User: The target is bacterial D,D-heptose 1,7-bisphosphate phosphatase.

Target sequence: MKAVVVTNQSGVARGYFTEEFVRTVHACIQKTLIEKGAFIDAFYYCPHHQTEGIGVYLQYCTCRKPEAGMLIRASAEMDIDLARSYTVGDMLKDIQAAGKIRAKGVLVKTGYGVNTIEKELLPESAGIIRPHYIAEDILDAVKWIMEDRLRV

Starting minibinder sequence: MTLDEIVEEAEERFGDDDAEVLGHDDDVAVIKLPEDAAKRFVREVFDIDVDVDNTGELVFVRDPKNGGALNHAFQLEKDEEEGTVSIQPMKI

Structure prediction before any mutation:
Amino acid sequence: MKAVVVTNQSGVARGYFTEEFVRTVHACIQKTLIEKGAFIDAFYYCPHHQTEGIGVYLQYCTCRKPEAGMLIRASAEMDIDLARSYTVGDMLKDIQAAGKIRAKGVLVKTGYGVNTIEKELLPESAGIIRPHYIAEDILDAVKWIMEDRLRV
Amino acid sequence: MTLDEIVEEAEERFGDDDAEVLGHDDDVAVIKLPEDAAKRFVREVFDIDVDVDNTGELVFVRDPKNGGALNHAFQLEKDEEEGTVSIQPMKI
Repeated sequence: MKAVVVTNQSGVARGYFTEEFVRTVHACIQKTLIEKGAFIDAFYYCPHHQTEGIGVYLQYCTCRKPEAGMLIRASAEMDIDLARSYTVGDMLKDIQAAGKIRAKGVLVKTGYGVNTIEKELLPESAGIIRPHYIAEDILDAVKWIMEDRLRV
Repeated sequence: MTLDEIVEEAEERFGDDDAEVLGHDDDVAVIKLPEDAAKRFVREVFDIDVDVDNTGELVFVRDPKNGGALNHAFQLEKDEEEGTVSIQPMKI
């Protein structure tokens, strides 16, 4: 099972920092994980924004979540079966991106997850894609994923 | 803690006269404060002592509500002429 990070980084489009800075942040995260005996197989980010951007970063793109372009790219580059995959996130856009590729979406309550539940999931709204599981944290999410894979 | 909450803390603690929000999205915010206010803000909101003269240094923020997991990273950008510091929290 591969671990892939997909993140929106509109600060690049807005001119607050560079793509090189984003890659430095990802390298620091990877170094910290490696020191603890873990690692991420790949990091993907979207540097674009539709209305707030400079130069080539000002665009409508297919990679900014809830679009699934980063997930599709990861599948093509690493031979990942997206339909057998899980997306773990704390925002509705993470669940929406999973839905577009028919992967299972898991929402964590950590980070932004409580806000997502209260503002977007608890209100009765037609047409909102819902997570397959709501986890207390990423450890709970991984435990559920491992069990769910065994049901097949 | 969300970026919305971080922006709210800056506005509540320092008001509209001292806190200027230069950018705000669900994956990044930029908050500009007088130098002394920026140091206090980072200490009081993130529980981190920073050297505001270390422009461009990467700071990782752990969320105590999330078992100490990394939640945001930021850098500081100092404007020597204005005597202000920009704090640029990004969601990681």

All structures and binding effects discussed here are inferred by computation, not observed.

What does the binder swap D26L do?

Reply: It ranks worse than the starting design, which remains the baseline. The binder's loop residue D26 forms a salt bridge with target K93 and rests against target M91. Leucine cannot pair with a positive charge, which may explain the drop, but the variant's placement is too uncertain to read new contacts.

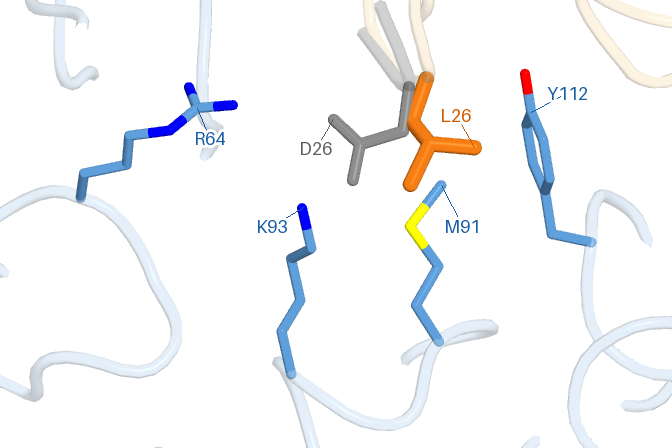
D26L near target R64, M91 and K93, with the old side chain gray, the new one orange and target residues blue. Throughout, dashed lines are the polar contacts of just the one model drawn; the discussion ignores those that don't recur across predictions.

User: What about L58P?

Reply: Computed binding goes up sharply, making this the new baseline. In a binder loop, leucine lies against target F21, V25 and C28, while proline meets F21, T24 and V25. Its compact ring may suit this largely nonpolar helix surface and stiffen the loop. Elsewhere, binder H24 gains hydrogen bonds to target R14 and Y16, while binder D25 loses one to target S10.

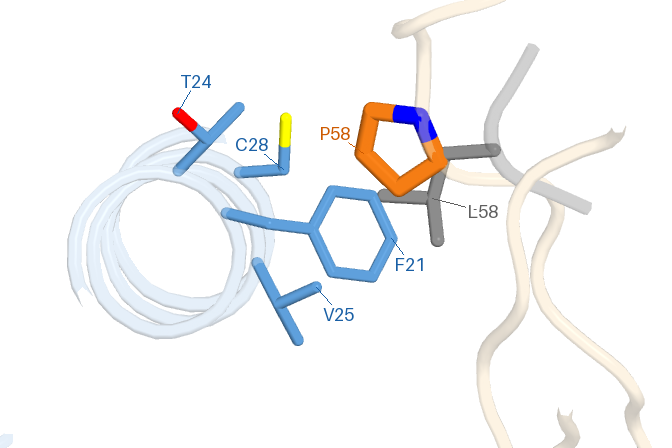
L58P beside target F21, T24, V25 and C28.

User: How does R62Q fare?

Reply: It ranks worse and is dropped. R62, on the binder's third strand, only grazes target T32, and glutamine makes no lasting contact. So faint a touch does not explain the decline.

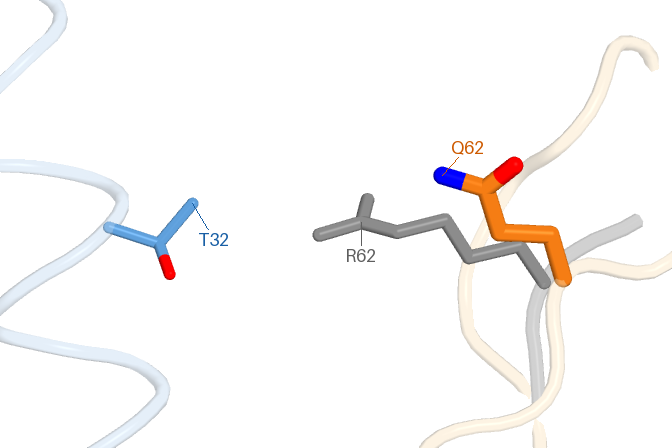
R62Q near target T32.

User: And E57A, P58M and R62K together?

Reply: The combination is computed to be strongly unfavorable. Methionine keeps target F21 and T24 but loses V25, and binder positions 57 and 62 give up their faint touches on target F21 and T32. Binder H24 also lets go of the target. Losing proline's fit is a plausible cause, though no swap is isolated.

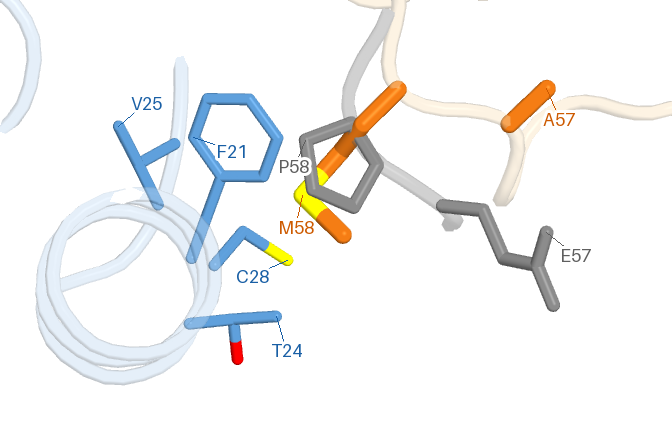
P58M and E57A with target F21, T24, V25 and C28.

User: What happens with D25A, V30I and Q75S?

Reply: Computed binding is essentially unchanged, so the baseline stays. On the binder's first strand, alanine gives up D25's salt bridge to target R14 and hydrogen bond to target H49. Binder I30 and S75 keep their predecessors' contacts with target Y16 and F21, respectively. Binder D26 gains a salt bridge to target R64, which may offset the loss.

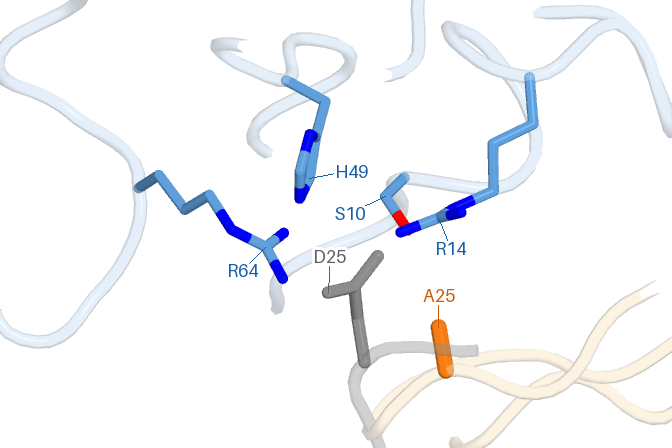
D25A among target S10, R14, H49 and R64.

User: What does A73Y do?

Reply: This variant ranks far worse. Alanine on the binder's fourth strand sits against target V25. Tyrosine keeps that contact, reaches target F21 and hydrogen bonds to target Q9, while binder H24 loses its contacts. The large ring may shift the binder's seating, so added contacts need not mean a better fit.

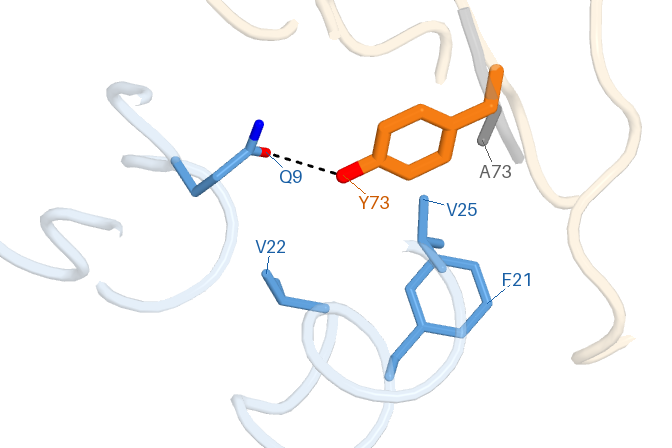
A73Y with target Q9, F21, V22 and V25.

User: And F74Y, next door?

Reply: Computed binding goes down steeply. Either ring only brushes target F21, so the direct contacts offer no explanation. Binder H24 loses its hydrogen bonds, and binder D26 and D27 gain polar contacts, hinting that the added hydroxyl acts indirectly.

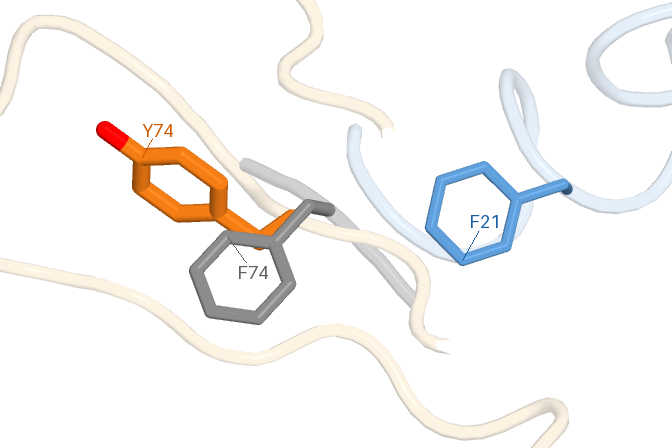
F74Y near target F21.

User: How about F60M?

Reply: It ranks about level with the baseline and is not kept. From the binder's third strand, phenylalanine covers target V25, C28 and I29. Methionine holds V25 and C28, while binder L70 picks up I29. This hydrophobic patch apparently does not require an aromatic ring.

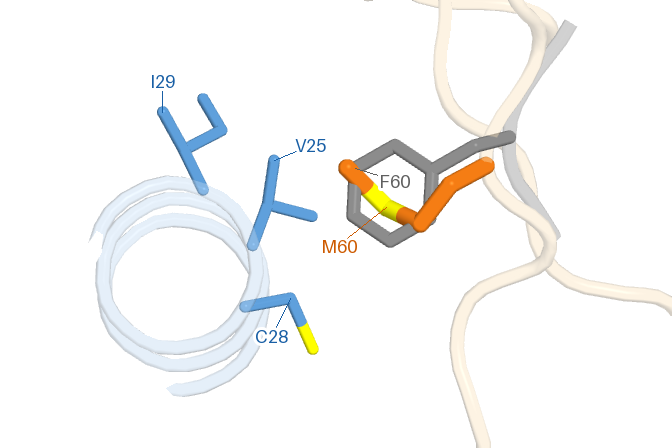
F60M against target V25, C28 and I29.

User: What comes of M90L?

Reply: The swap is computed to be neutral, leaving M90 in the baseline. In this binder loop, both side chains nestle among target Q9, F17, F21, V22 and V25. Similar size and nonpolar character probably let either fill the space.

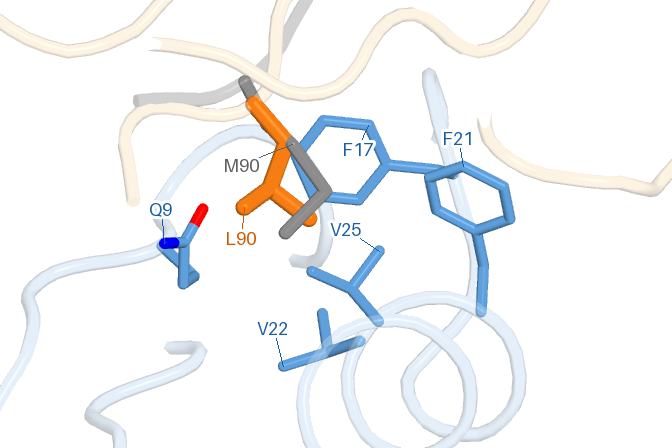
M90L among target Q9, F17, F21, V22 and V25.

User: What about H24L?

Reply: Computed binding goes down. Histidine on the binder's first strand lies against target R14 and Y16 and hydrogen bonds to both. Leucine's side chain cannot make those bonds and finds no stable contact, and binder D25 also loses its bond to target H49. The M90L variant loses the H24 bonds at no apparent cost, so they may not be the whole reason.

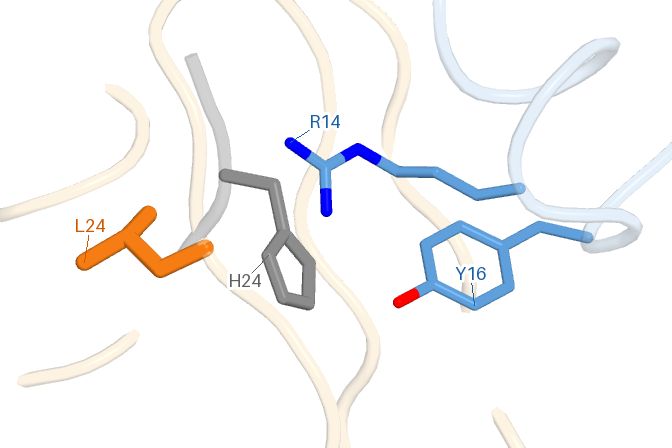
H24L near target R14 and Y16.

User: How do L3R, F74H and K91Y do together?

Reply: They rank far worse. Binder K91, in a loop, forms a salt bridge with target D90 and leans on target Y112. Tyrosine loses both, keeping only the backbone hydrogen bond to target Q9. Binder R3 retains the backbone bond to Y112, and binder H74 still just skims target F21. The lost charge pair is a suspect, but position 74 is also sensitive on its own.

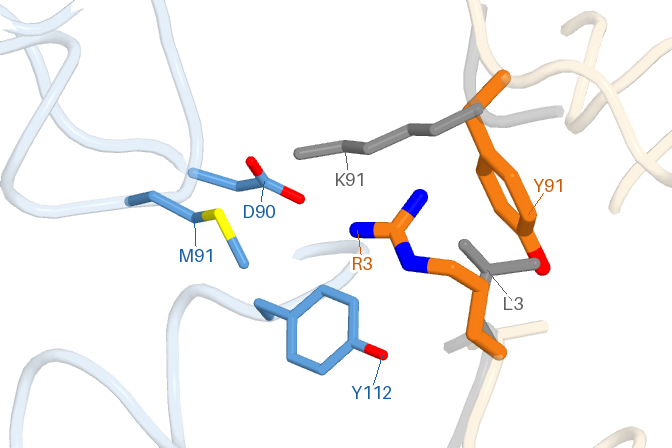
K91Y and L3R with target D90, M91 and Y112.

User: And V30A?

Reply: This swap is computed to be favorable and joins L58P in the baseline. On the binder's second strand, alanine touches target Y16 just as valine does. Binder H24 loses its contacts, but binder D25 settles against target R14, D26 pairs with target R64, and D27 bonds to the backbone of target Q9. The smaller side chain may let this acidic stretch seat better, although the variant containing V30I shows no net penalty for bulk.

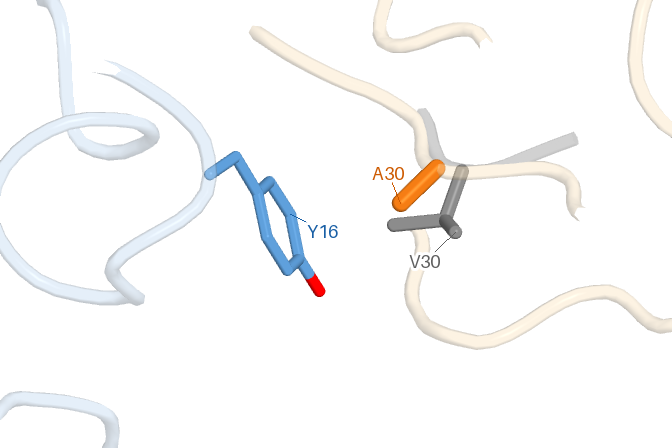
V30A beside target Y16.

User: What do D4S, D26S and E57P do?

Reply: Computed binding goes down, and the baseline stands. Serine at binder position 26 loses the salt bridges to target R64 and K93, and neighboring D25 loses target R64 and H49. Binder positions 4 and 57 shed only marginal contacts with target Y112 and F21. As with D26L, removing charge beside basic residues is a likely cause, though not isolated here.

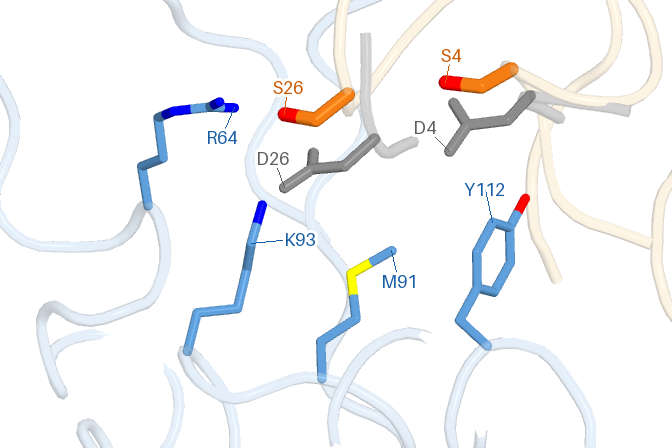
D26S and D4S with target R64, M91, K93 and Y112.

User: What about Q75K?

Reply: The ranking hardly moves, so the baseline keeps glutamine. In this binder loop, glutamine rests on target F21, and lysine reaches both F21 and F17, presumably through its hydrocarbon stem. Binder M90 meanwhile loses touch with target Q9.

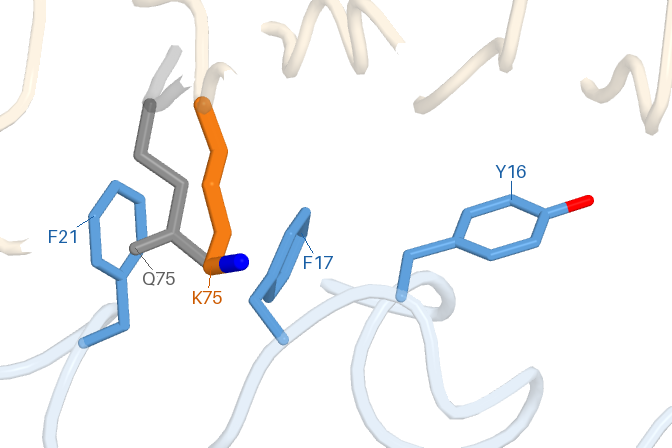
Q75K with target Y16, F17 and F21.

User: And D25E, D63H and M90Q?

Reply: The set is computed to be unfavorable. Binder E25 keeps the salt bridges to target R14 and R64 but no longer hydrogen bonds to target H49. Binder H63 loses a faint touch on target G111. Binder Q90 keeps target Q9 and F17 while losing F21 and V25. A polar amide probably suits that greasy surface less than methionine or leucine, though the other swaps may contribute.

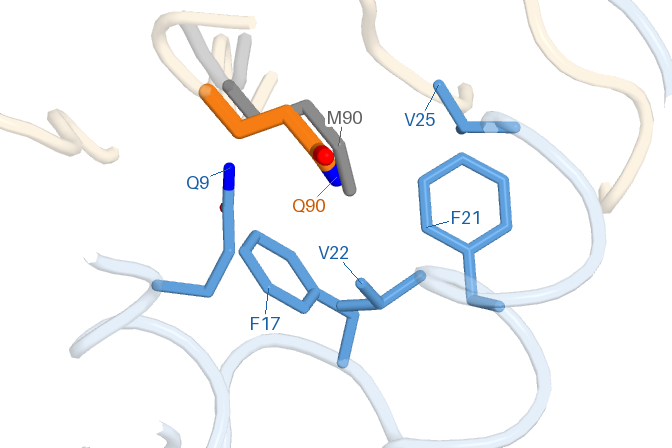
M90Q among target Q9, F17, F21, V22 and V25.

User: How about D26S, D27T and A30V?

Reply: Computed binding goes down by a wide margin. Binder loop residue D27 pairs with target R64 and hydrogen bonds to the backbones of target Q9 and S10. Threonine loses these, keeping contact with target N8 and a hydrogen bond to S10. Binder S26 forfeits its salt bridges, and binder V30 still touches target Y16. Neutralizing the loop probably hurts, but this variant also undoes the favorable V30A.

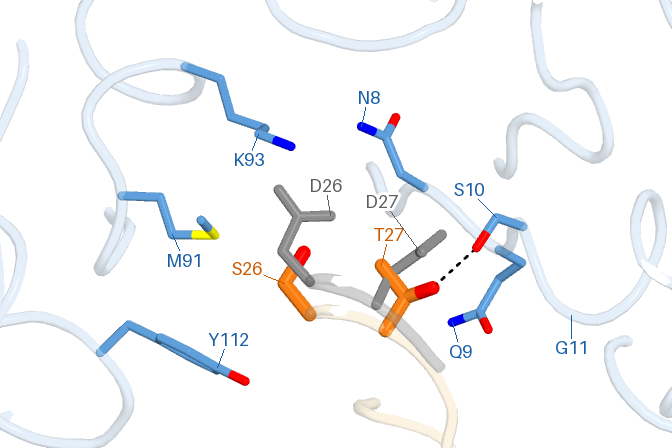
D27T and D26S with target N8, Q9, S10, M91 and K93.

User: What happens with D27H, V28E and Q75V?

Reply: The result ranks far worse. Binder H27 leaves target N8, Q9, S10 and R64 for target M91 and Y112. On the binder's second strand, E28 gains hydrogen bonds to target S10 and G11 but loses valine's contact with target F17. Binder V75 stays on target F21. The new bonds seem a poor substitute for D27's network, although the swaps cannot be judged separately.

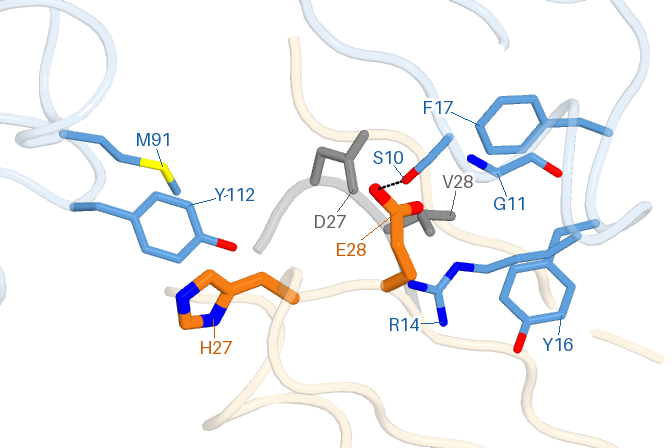
V28E and D27H with target S10, G11, F17, M91 and Y112.

User: And G15A, Q75K and Q88A?

Reply: This variant ranks better and becomes the baseline. All three swaps are in binder loops. Position 15 makes no lasting target contact either way, position 75 stays on target F21, and position 88 stays on target Y16 and F17. These contacts do not explain the gain. Q75K alone is neutral in the predictions, which points toward the alanines or the combination.

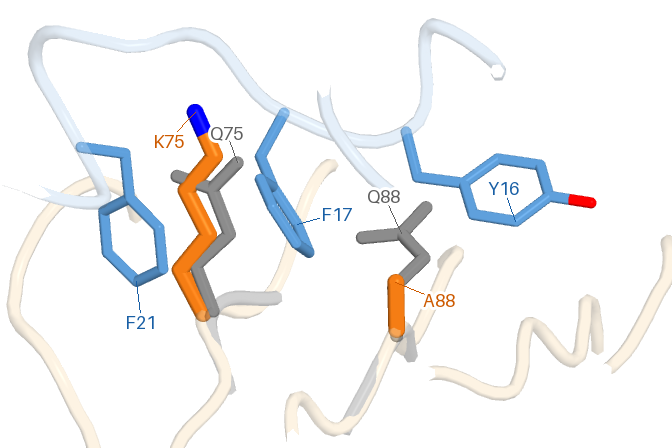
Q88A and Q75K with target Y16, F17 and F21.

User: Which design is best overall?

Reply: The one carrying G15A, V30A, L58P, Q75K and Q88A. It ranks far better than the start, and its interface is predicted with confidence.

Final sequence: MTLDEIVEEAEERFADDDAEVLGHDDDVAAIKLPEDAAKRFVREVFDIDVDVDNTGEPVFVRDPKNGGALNHAFKLEKDEEEGTVSIAPMKI

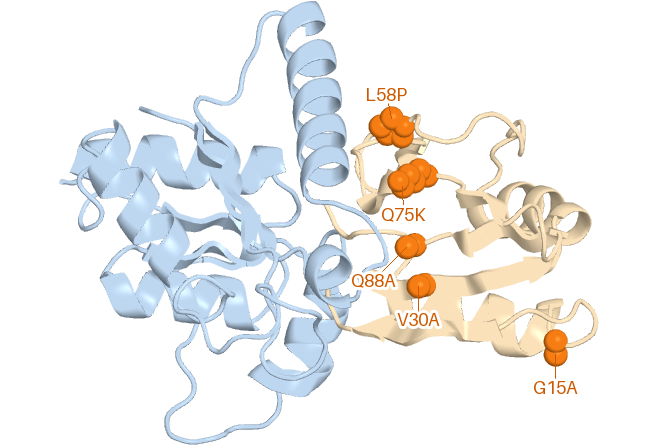
The whole final complex, with the target pale blue, the binder pale orange and side chains that differ from the start as orange spheres.

User: What does this target want from a binder?

Reply: The predictions favor an acidic stretch facing the target's basic and polar residues. Binder D26 pairs with target R64 and K93, and binder D27 engages target Q9, S10 and R64. Every variant replacing either ranks worse, though only D26 is changed alone. Binder D25, facing target R14, H49 and R64, appears more negotiable. Opposite target D90, the favored designs keep a positive charge in binder K91, while the backbone of binder L3 bonds to target Y112.

On the target's F21 to I29 helix surface, the predictions favor nonpolar side chains of fitting size: proline at binder position 58, phenylalanine or methionine at 60, alanine at 73, and methionine or leucine at 90. Beside target Y16 and F17, the top design uses small nonpolar residues, binder V28, A30 and A88, with the clearest evidence for A30.

They argue against neutralizing binder positions 26 and 27, adding a bulky ring at 73 and, less certainly, putting a polar residue at 90. Binder H24, R62 and F74 are also best left alone, since single swaps there lower computed binding even though none is a main contact in the final complex.